Nanobody substitutions against bacteriophage Gp15 protein

The target was bacteriophage Gp15 protein: MQGWTLPTTVTVGGKPYAVHTDYRDILDIIDHLQNTDDNEQERWYIAMALFYENWRDIPAQNRQEAAERMAEFIACGKTQGKPGAKREIDWQQDAELIVGGVNKVAGCEVRALPYLHWWTFIAYFMNIGSGPLATVVGIRHKLAKGQKLEKWEQQFYRENKEIVDLRPQLTKEEEAEKQRLLALLGEA

The starting nanobody, numbered sequentially along its chain, was: QVQLQESGGGLVQAGGSLRLSCTTSGRTDSISFLSWFRQAPGEEREFVGAITGLGGRAYYADSVKGRFTISRDNAKNTFYLQMNSLKTEDTAVYYCAANTNGDAISLPENYDYWGQGTQVTVSS

The two are predicted to dock like this:
């Protein structure tokens, strides 16, 4: 089944539920899980409501299972999938680099398609290979590990810092605390 | 193992509306997408729109977006194409089709099951 068919439903409590499978819907769900100001419980509720066509039809006792099925779908069917080793991407910040690479693999403009299944989009994404996205991700990885950049990477980073540096995703409370701490530490 | 039958075609004036139906039977649990295609004389089959097998979000070709709506009635094993603001360019034989692999919904070659087609003629 996996790999030869692309699921358009998930089973929760023994019953199949229609889900949104277009990559644009899944990217929106990921954005809500990672980048909203909502508390964690609200983020999950919104994500579930975006993923399941008829979220309210799922009995309350099955909603933990429904969340697990959504997470598995986003991970392309993997229940124990470890994220790719320290991959440093942001689906929103890096969108143009990602689309450029995905389009190269797909051989078409994927944003013009009426539909593209999330698993197919991820398959293209995983096969992007070398190029601008790989350069940015490689530099982020080295910085996160404390590794030295090659001379050309240092120059690239210096010229493209805004593209390379991931913007933090903070709650309103965390952003306020960060600003207070920065003011206290503002001596250079 | 999936049978599809269209109905509802006919003659309508430009600006008018028409509703097509496609009844599904057989092994319908294997269906990923139910889709509408159309074929004008001398042209290739053109994707119109699709809905998932259980119903839910529908996807449309740009040429019909905003004018056509796809819906599904699971109790009747039927899905519909509501066509509004019809143009003479919409004149075609309309086919319903079922896709079981879950991808490439705009390509006719990815559909294993087809109805016989129903004629829609839009007069000016």
């Amino acid at each position: 089944m996996q790999g030869w068919t692309l699921p358009t439903t998930v089973t929760v409590g023994g019953k199949p539920y229609a889900v949104h499978t277009d990559y644009r819907d899944i990217l929106d769900i990921i954005d809500h899980l990672q980048n909203t100001d909502d508390n964690e419980q609200e983020r999950w509720y919104i994500a579930m409501a975006l993923f399941y066509e008829n979220w309210r039809d799922i009995p309350a006792q099955n909603r933990q299972e429904a969340a697990e099925r959504m997470a598995e779908f986003i991970a392309c069917g993997k229940t124990q999938g470890k994220p790719g080793a320290k991959r440093e991407i942001d689906w929103q910040q890096d969108a143009e680099l990602i689309v450029g690479g995905v389009n190269k693999v797909a051989g078409c403009e994927v944003r013009a398609l009426p539909y593209l299944h999330w698993w197919t989009f991820i398959a293209y994404f995983m096969n992007i290979g070398s190029g601008p996205l790989a350069t940015v991700v490689g530099i982020r990885h080295k910085l996160a590990k404390g590794q030295k950049l090659e001379k050309w990477e240092q120059q690239f980073y210096r010229e493209n810092k805004e593209i390379v540096d991931l913007r933090p995703q903070l709650t309103k409370e965390e952003e306020a605390e960060k600003q207070r701490l920065l003011a206290l530490l503002g001596e250079a | 193992q999936v049978q599809l039958q269209e109905s509802g075609g006919g003659l309508v004036q430009a600006g008018g509306s028409l509703r097509l139906s496609c009844t599904t039977s057989g092994r319908t649990d294997s269906i990923s997408f139910l889709s509408w295609f159309r074929q004008a004389p001398g042209e290739e089959r053109e994707f119109v729109g699709a809905i998932t097998g259980l119903g839910g979000r529908a996807y449309y070709a740009d040429s019909v977006k905003g004018r056509f709506t796809i819906s599904r009635d699971n109790a009747k094993n039927t899905f519909y194409l509501q066509m509004n603001s019809l143009k003479t360019e919409d004149t075609a034989v309309y086919y319903c089709a079922a896709n079981t692999n879950g991808d490439a919904i705009s390509l006719p070659e990815n559909y294993d099951y087809w109805g016989q087609g129903t004629q829609v003629t839009v007069s000016s």

All structures and binding outcomes here were computed, not measured.

The binder with T52Q+G56T+N110L was predicted to bind more strongly than the starting design. In CDR2, T52 had made no lasting contact, whereas the longer glutamine reached the backbone of target V19 with a hydrogen bond. G56 had only grazed target E53, while threonine hydrogen-bonded to it through both backbone and side chain, and binder L54 gained packing against target Y17. Position 110 in CDR3 stayed off the target, so the CDR2 pair was the likelier source of the gain. This became the best design so far.

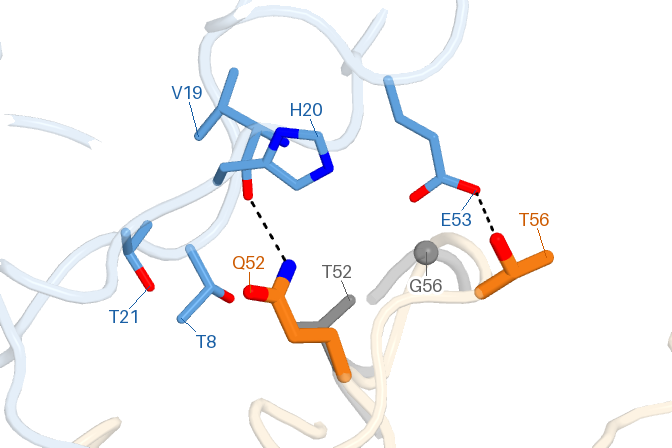
T52Q+G56T near target V19, H20 and E53, with old side chains in gray, new ones in orange and target residues in blue. The close-ups each come from a single predicted structure, whose polar contacts are dashed; the discussion ignores those that don't recur across predictions.

With S32H+L54N+T56I added, affinity was predicted to fall sharply. No reliable complex emerged, leaving only the old contacts to reason from. Binder L54 had lain against target T9, P16, Y17 and A18, a patch that may suit polar asparagine poorly, and isoleucine lacked the hydroxyl with which T56 had bonded to target E53. S32 in CDR1 had merely brushed target T8.

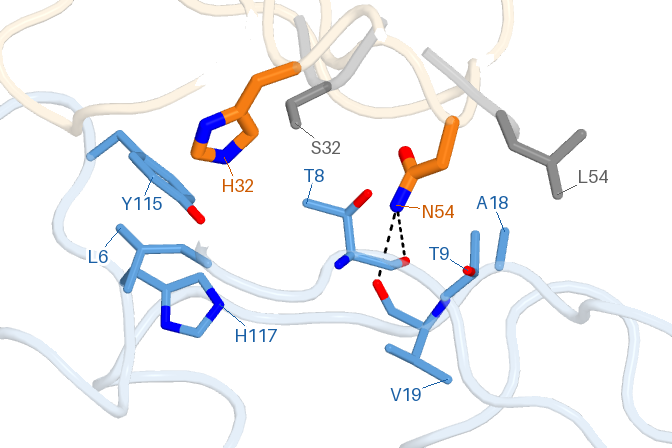
L54N+S32H with target T8, T9, A18 and Y115.

For S32A+L54R+T56G, the prediction was essentially no difference. Arginine kept the packing on target T9 and P16, plausibly through its aliphatic stem, but gave up Y17 and A18. Glycine lost the bonds to target E53, and alanine skimmed target T8 as serine had. Binder F33 left T8, while binder D103 gained packing and a hydrogen bond with target H117, perhaps offsetting the losses. These substitutions were not kept.

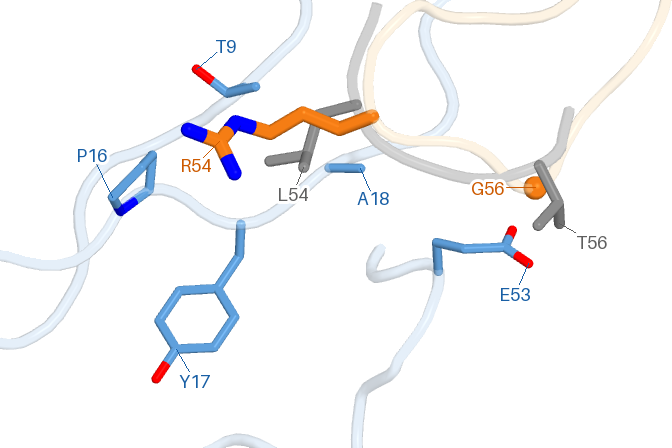
L54R+T56G beside target T9, P16, Y17, A18 and E53.

F33Q+L54W+R57H greatly weakened predicted binding, and the binder could not be placed with confidence. Its F33 ring had rested on target T8 and Y115, and its R57 had packed against target H20 while forming a salt bridge with D25. A mostly neutral histidine would hardly replace that charge, and tryptophan may have been too bulky at 54, but the effects could not be separated.

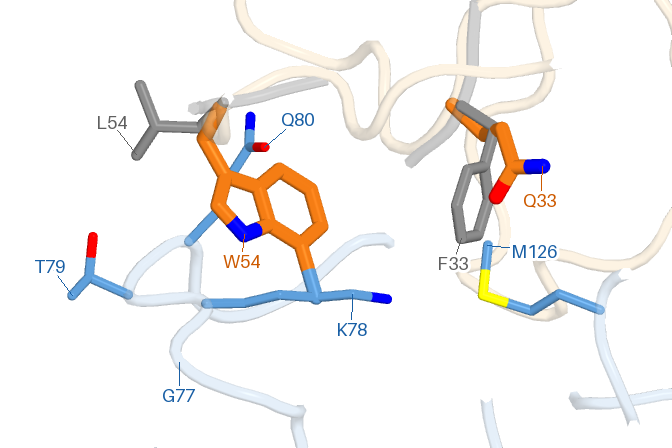
L54W+F33Q near target G77, K78 and M126, with the old binder laid onto the new pose.

The binder with F33Q+G55S+R57S was modelled as far weaker than the best design so far, again without a trustworthy pose. It shared the loss of the F33 ring and the R57 charge with the previous design, suggesting that at least one mattered. Serine also added a side chain where G55 had passed close to target A18 and E53.

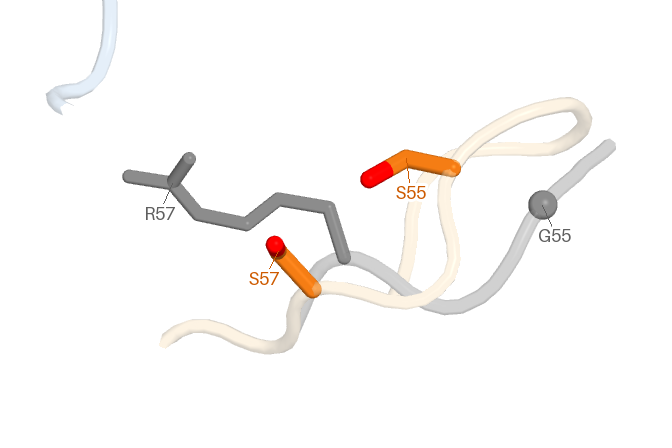
R57S+G55S with the old binder laid onto the new pose and no target residue close enough to draw.

When the binder carried S32A+Q52T+L54S, its expected affinity dropped steeply, and its placement was uncertain. S32A had already appeared in a design that held steady, so suspicion fell on CDR2. Threonine was probably too short to reach the backbone of target V19, and serine too small to cover leucine's patch.

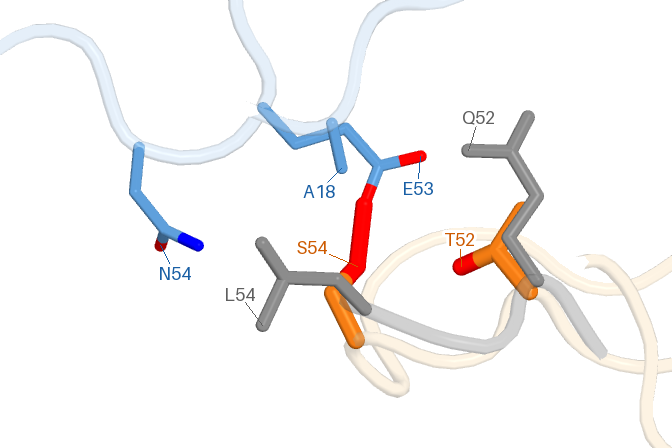
L54S+Q52T near target A18, E53 and N54, with the old binder superposed on the new pose.

For T56Y+Y59F+A104G, the computed verdict was much better binding. Y56 kept the backbone hydrogen bond to target E53, though the side-chain bond was lost. F59 packed against target D22, P114 and Y115 just as tyrosine had, so the hydroxyl appeared dispensable. Position 104 made no steady contact before or after, but its neighbour D103 gained packing on target H117 and a hydrogen bond to its backbone, perhaps because glycine let CDR3 settle differently. The contacts did not fully explain so large a gain. All three substitutions were carried forward in the best design so far.

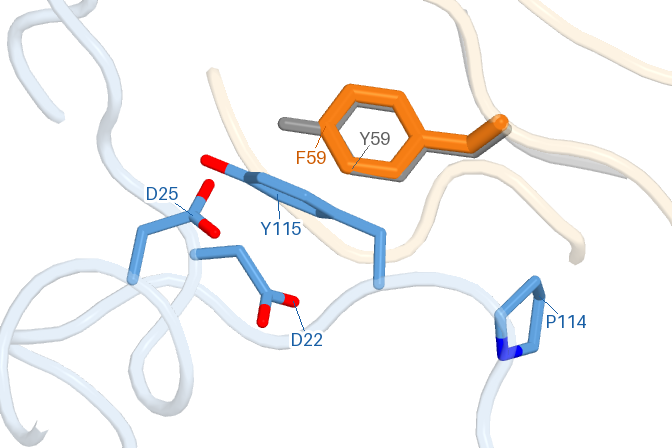
Y59F among target D22, D25, P114 and Y115.

R57T+F59L+N101F severely weakened modelled binding and left no dependable pose. Binder R57 had engaged target H20 and D25, and E53 through its own backbone, and threonine offered neither its reach nor its charge. Leucine removed the ring lying on target D22, P114 and Y115. Binder N101 had paired backbone to backbone with target L6, a bond that phenylalanine could in principle have kept.

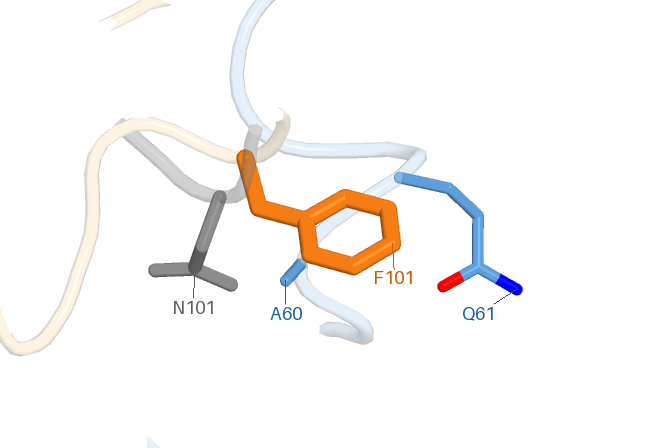
N101F near target A60 and Q61, with the old binder laid onto the new pose.

The binder with L54V+G102E+D103L was predicted to be far weaker, and its position was unresolved. The G102 backbone had bonded to target Y115, possibly in a conformation that favored glycine. D103 had hydrogen-bonded to target T120 and the H117 backbone, which a leucine side chain could not do. Valine also shortened the binder's reach at 54.

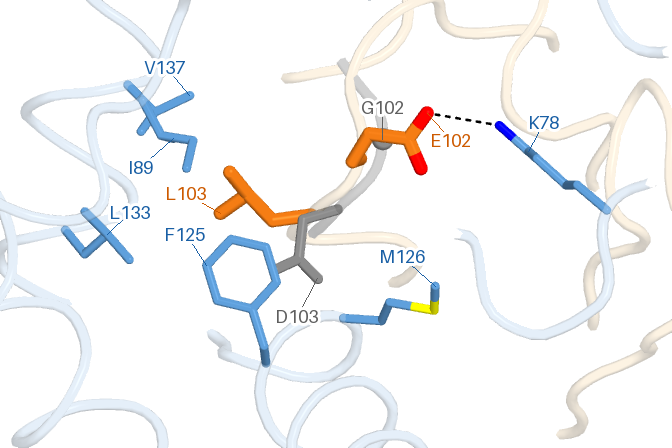
D103L+G102E near target F125, M126 and L133, with the old binder superposed on the new pose.

With Q52T+L54S+F59Y, computed affinity fell a long way. T52 lost the bond to target V19, S54 only grazed target A18 and E53, and Y59 kept target P114 and Y115 but not D22. Binder Y56 and R57 also lost their backbone bonds to E53, with Y56 leaning on target E53 and N54 instead, and binder F33 left target T8. The shorter side chains may have let all of CDR2 slip.

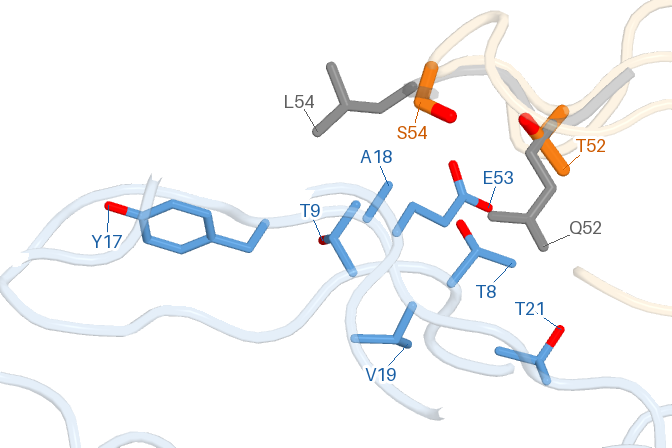
L54S+Q52T beside target T9, Y17, A18, V19 and E53.

For Q52Y+G55M+G102F, the prediction was much worse binding, with no credible complex. Large side chains replaced two glycines lying close to the target, and a rigid ring replaced the amide that had bonded to target V19. Crowding was a plausible cause.

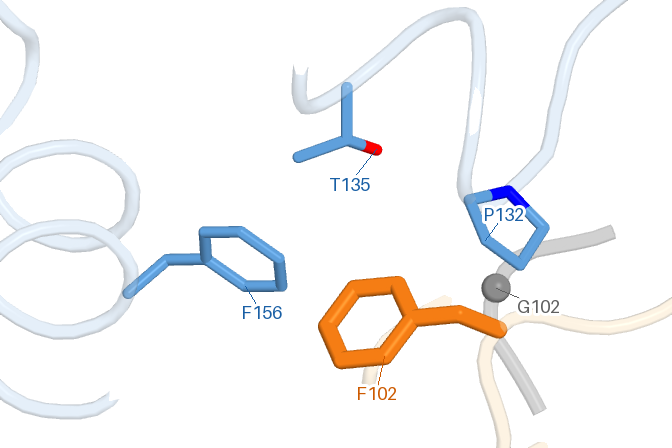
G102F near target P132, T135 and F156, with the old binder laid onto the new pose.

Q52W+N101Y+G102A greatly reduced predicted binding, and no pose could be trusted. The original residues had hydrogen-bonded to target V19, L6 and Y115, respectively. Both CDR3 bonds used the binder's main chain, so any harm there probably came through bulk or altered loop shape.

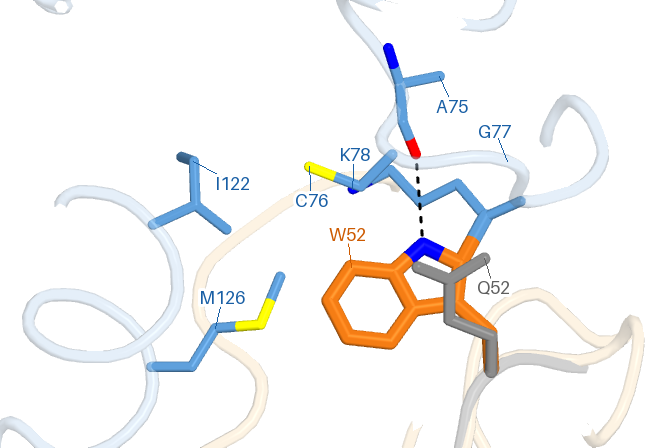
Q52W near target C76, G77, I122 and M126, with the old binder superposed on the new pose.

The binder with G55H+Y56K+R57N was computed to be far weaker than the best design so far. H55 packed against target A18, V19 and E53 and took over the bond to the V19 backbone, while binder Q52 switched to target T21. K56 lay against E53 and kept its backbone bond. N57 still touched target H20 but lost the D25 salt bridge and the E53 bond, and packing on target T8 and Y17 also disappeared. The new contacts apparently could not repay those losses.

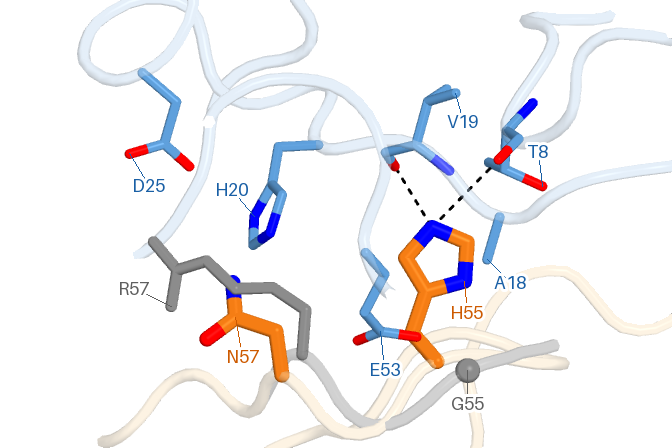
G55H+R57N beside target A18, V19, H20, D25 and E53.

When the binder carried F59L+N101W+S106G, predicted affinity fell heavily. W101 preserved the main-chain bond to target L6 and added packing on target W4. L59, however, held only target Y115, G106 lost serine's faint contact with target P114, and binder L54 came away from target Y17 and A18. Leucine seemed unable to span the surface that the ring at 59 had covered.

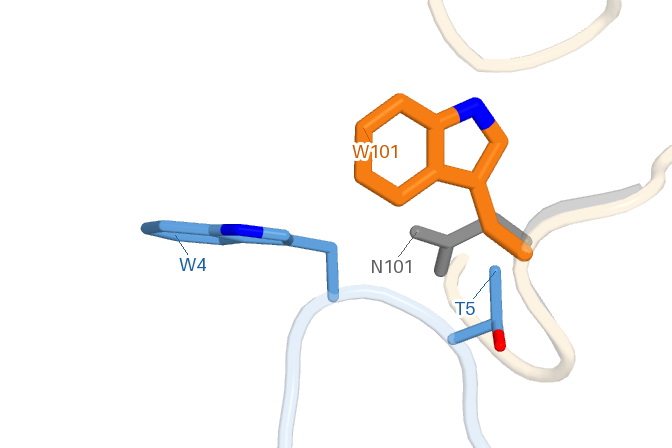
N101W beside target W4 and T5.

For S32A+R57H+F59I, the modelled result was much worse. A32 remained at the margin, near target T8. H57 packed against target H20 and E53 and kept its backbone bond, but made no salt bridge to D25. I59 lost target D22, and binder L54 again lost target Y17 and A18. Releasing both target aspartates was a likely part of the cost.

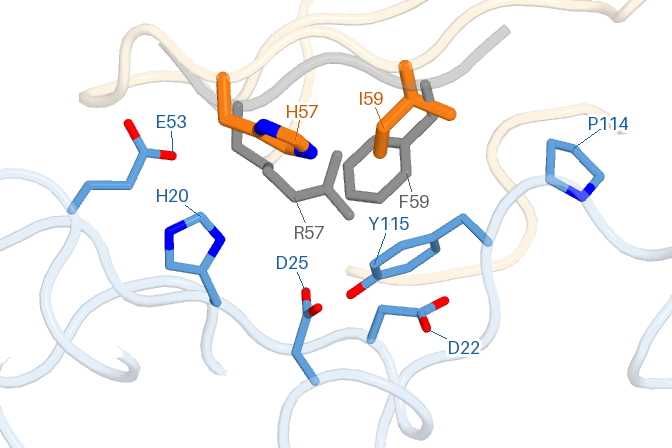
R57H+F59I among target H20, D22, D25, P114 and Y115.

Q52D+L54R+F59Y strongly weakened predicted binding. D52 gave up the bond to target V19 and placed a negative charge near target E53. R54 retained only target T9 and P16, and Y59 only target Y115. Since arginine at 54 and tyrosine at 59 had been tolerated in earlier designs, the aspartate was the leading suspect, though it was never tested alone.

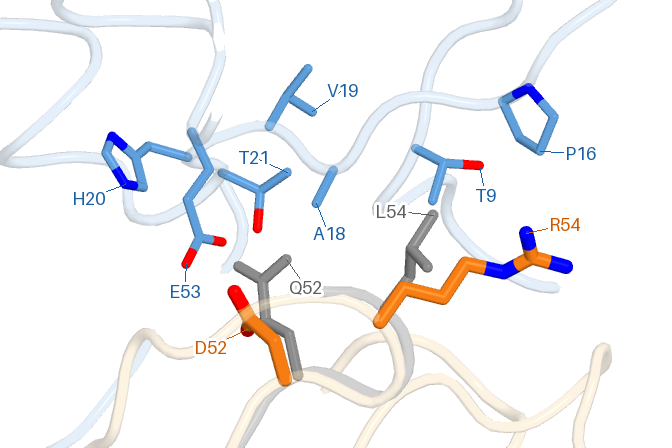
L54R+Q52D beside target T9, P16, V19 and E53.

The best design overall carried T52Q+G56Y+Y59F+A104G+N110L relative to the start, and was predicted to bind far better, with a confidently modelled interface. Its sequence was: QVQLQESGGGLVQAGGSLRLSCTTSGRTDSISFLSWFRQAPGEEREFVGAIQGLGYRAFYADSVKGRFTISRDNAKNTFYLQMNSLKTEDTAVYYCAANTNGDGISLPELYDYWGQGTQVTVSS

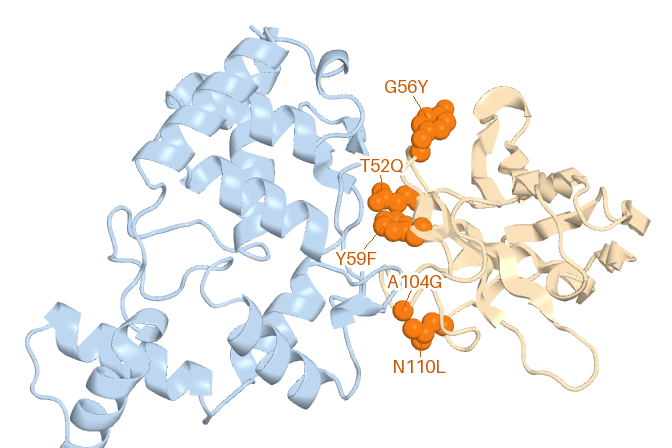
The whole final complex, with the target in pale blue, the binder in pale orange and side chains that differ from the start as orange spheres.

Because substitutions always came in groups, the preferences at single positions remained inferences. In the binder's CDR2, the predictions favored glutamine at 52 to reach the target V19 backbone, leucine at 54 to cover target T9 and P16 through A18, and glycine at 55. They also favored a backbone at 56 and 57 placed to bond with target E53, arginine at 57 to pair with target D25, and an aromatic ring at 59, phenylalanine in the best design. Binder F33, F47 and I105 completed the nonpolar packing around target P114 and Y115. In CDR3, they favored main-chain bonds from N101 and G102 to target L6 and Y115, and aspartate at 103 to bond with target H117 and T120. They went against designs that removed the R57 charge, put an aliphatic residue at 59 or a small polar one at 54, made 52 short, acidic or aromatic, or added side chains at 55 or 102, even when new contacts formed.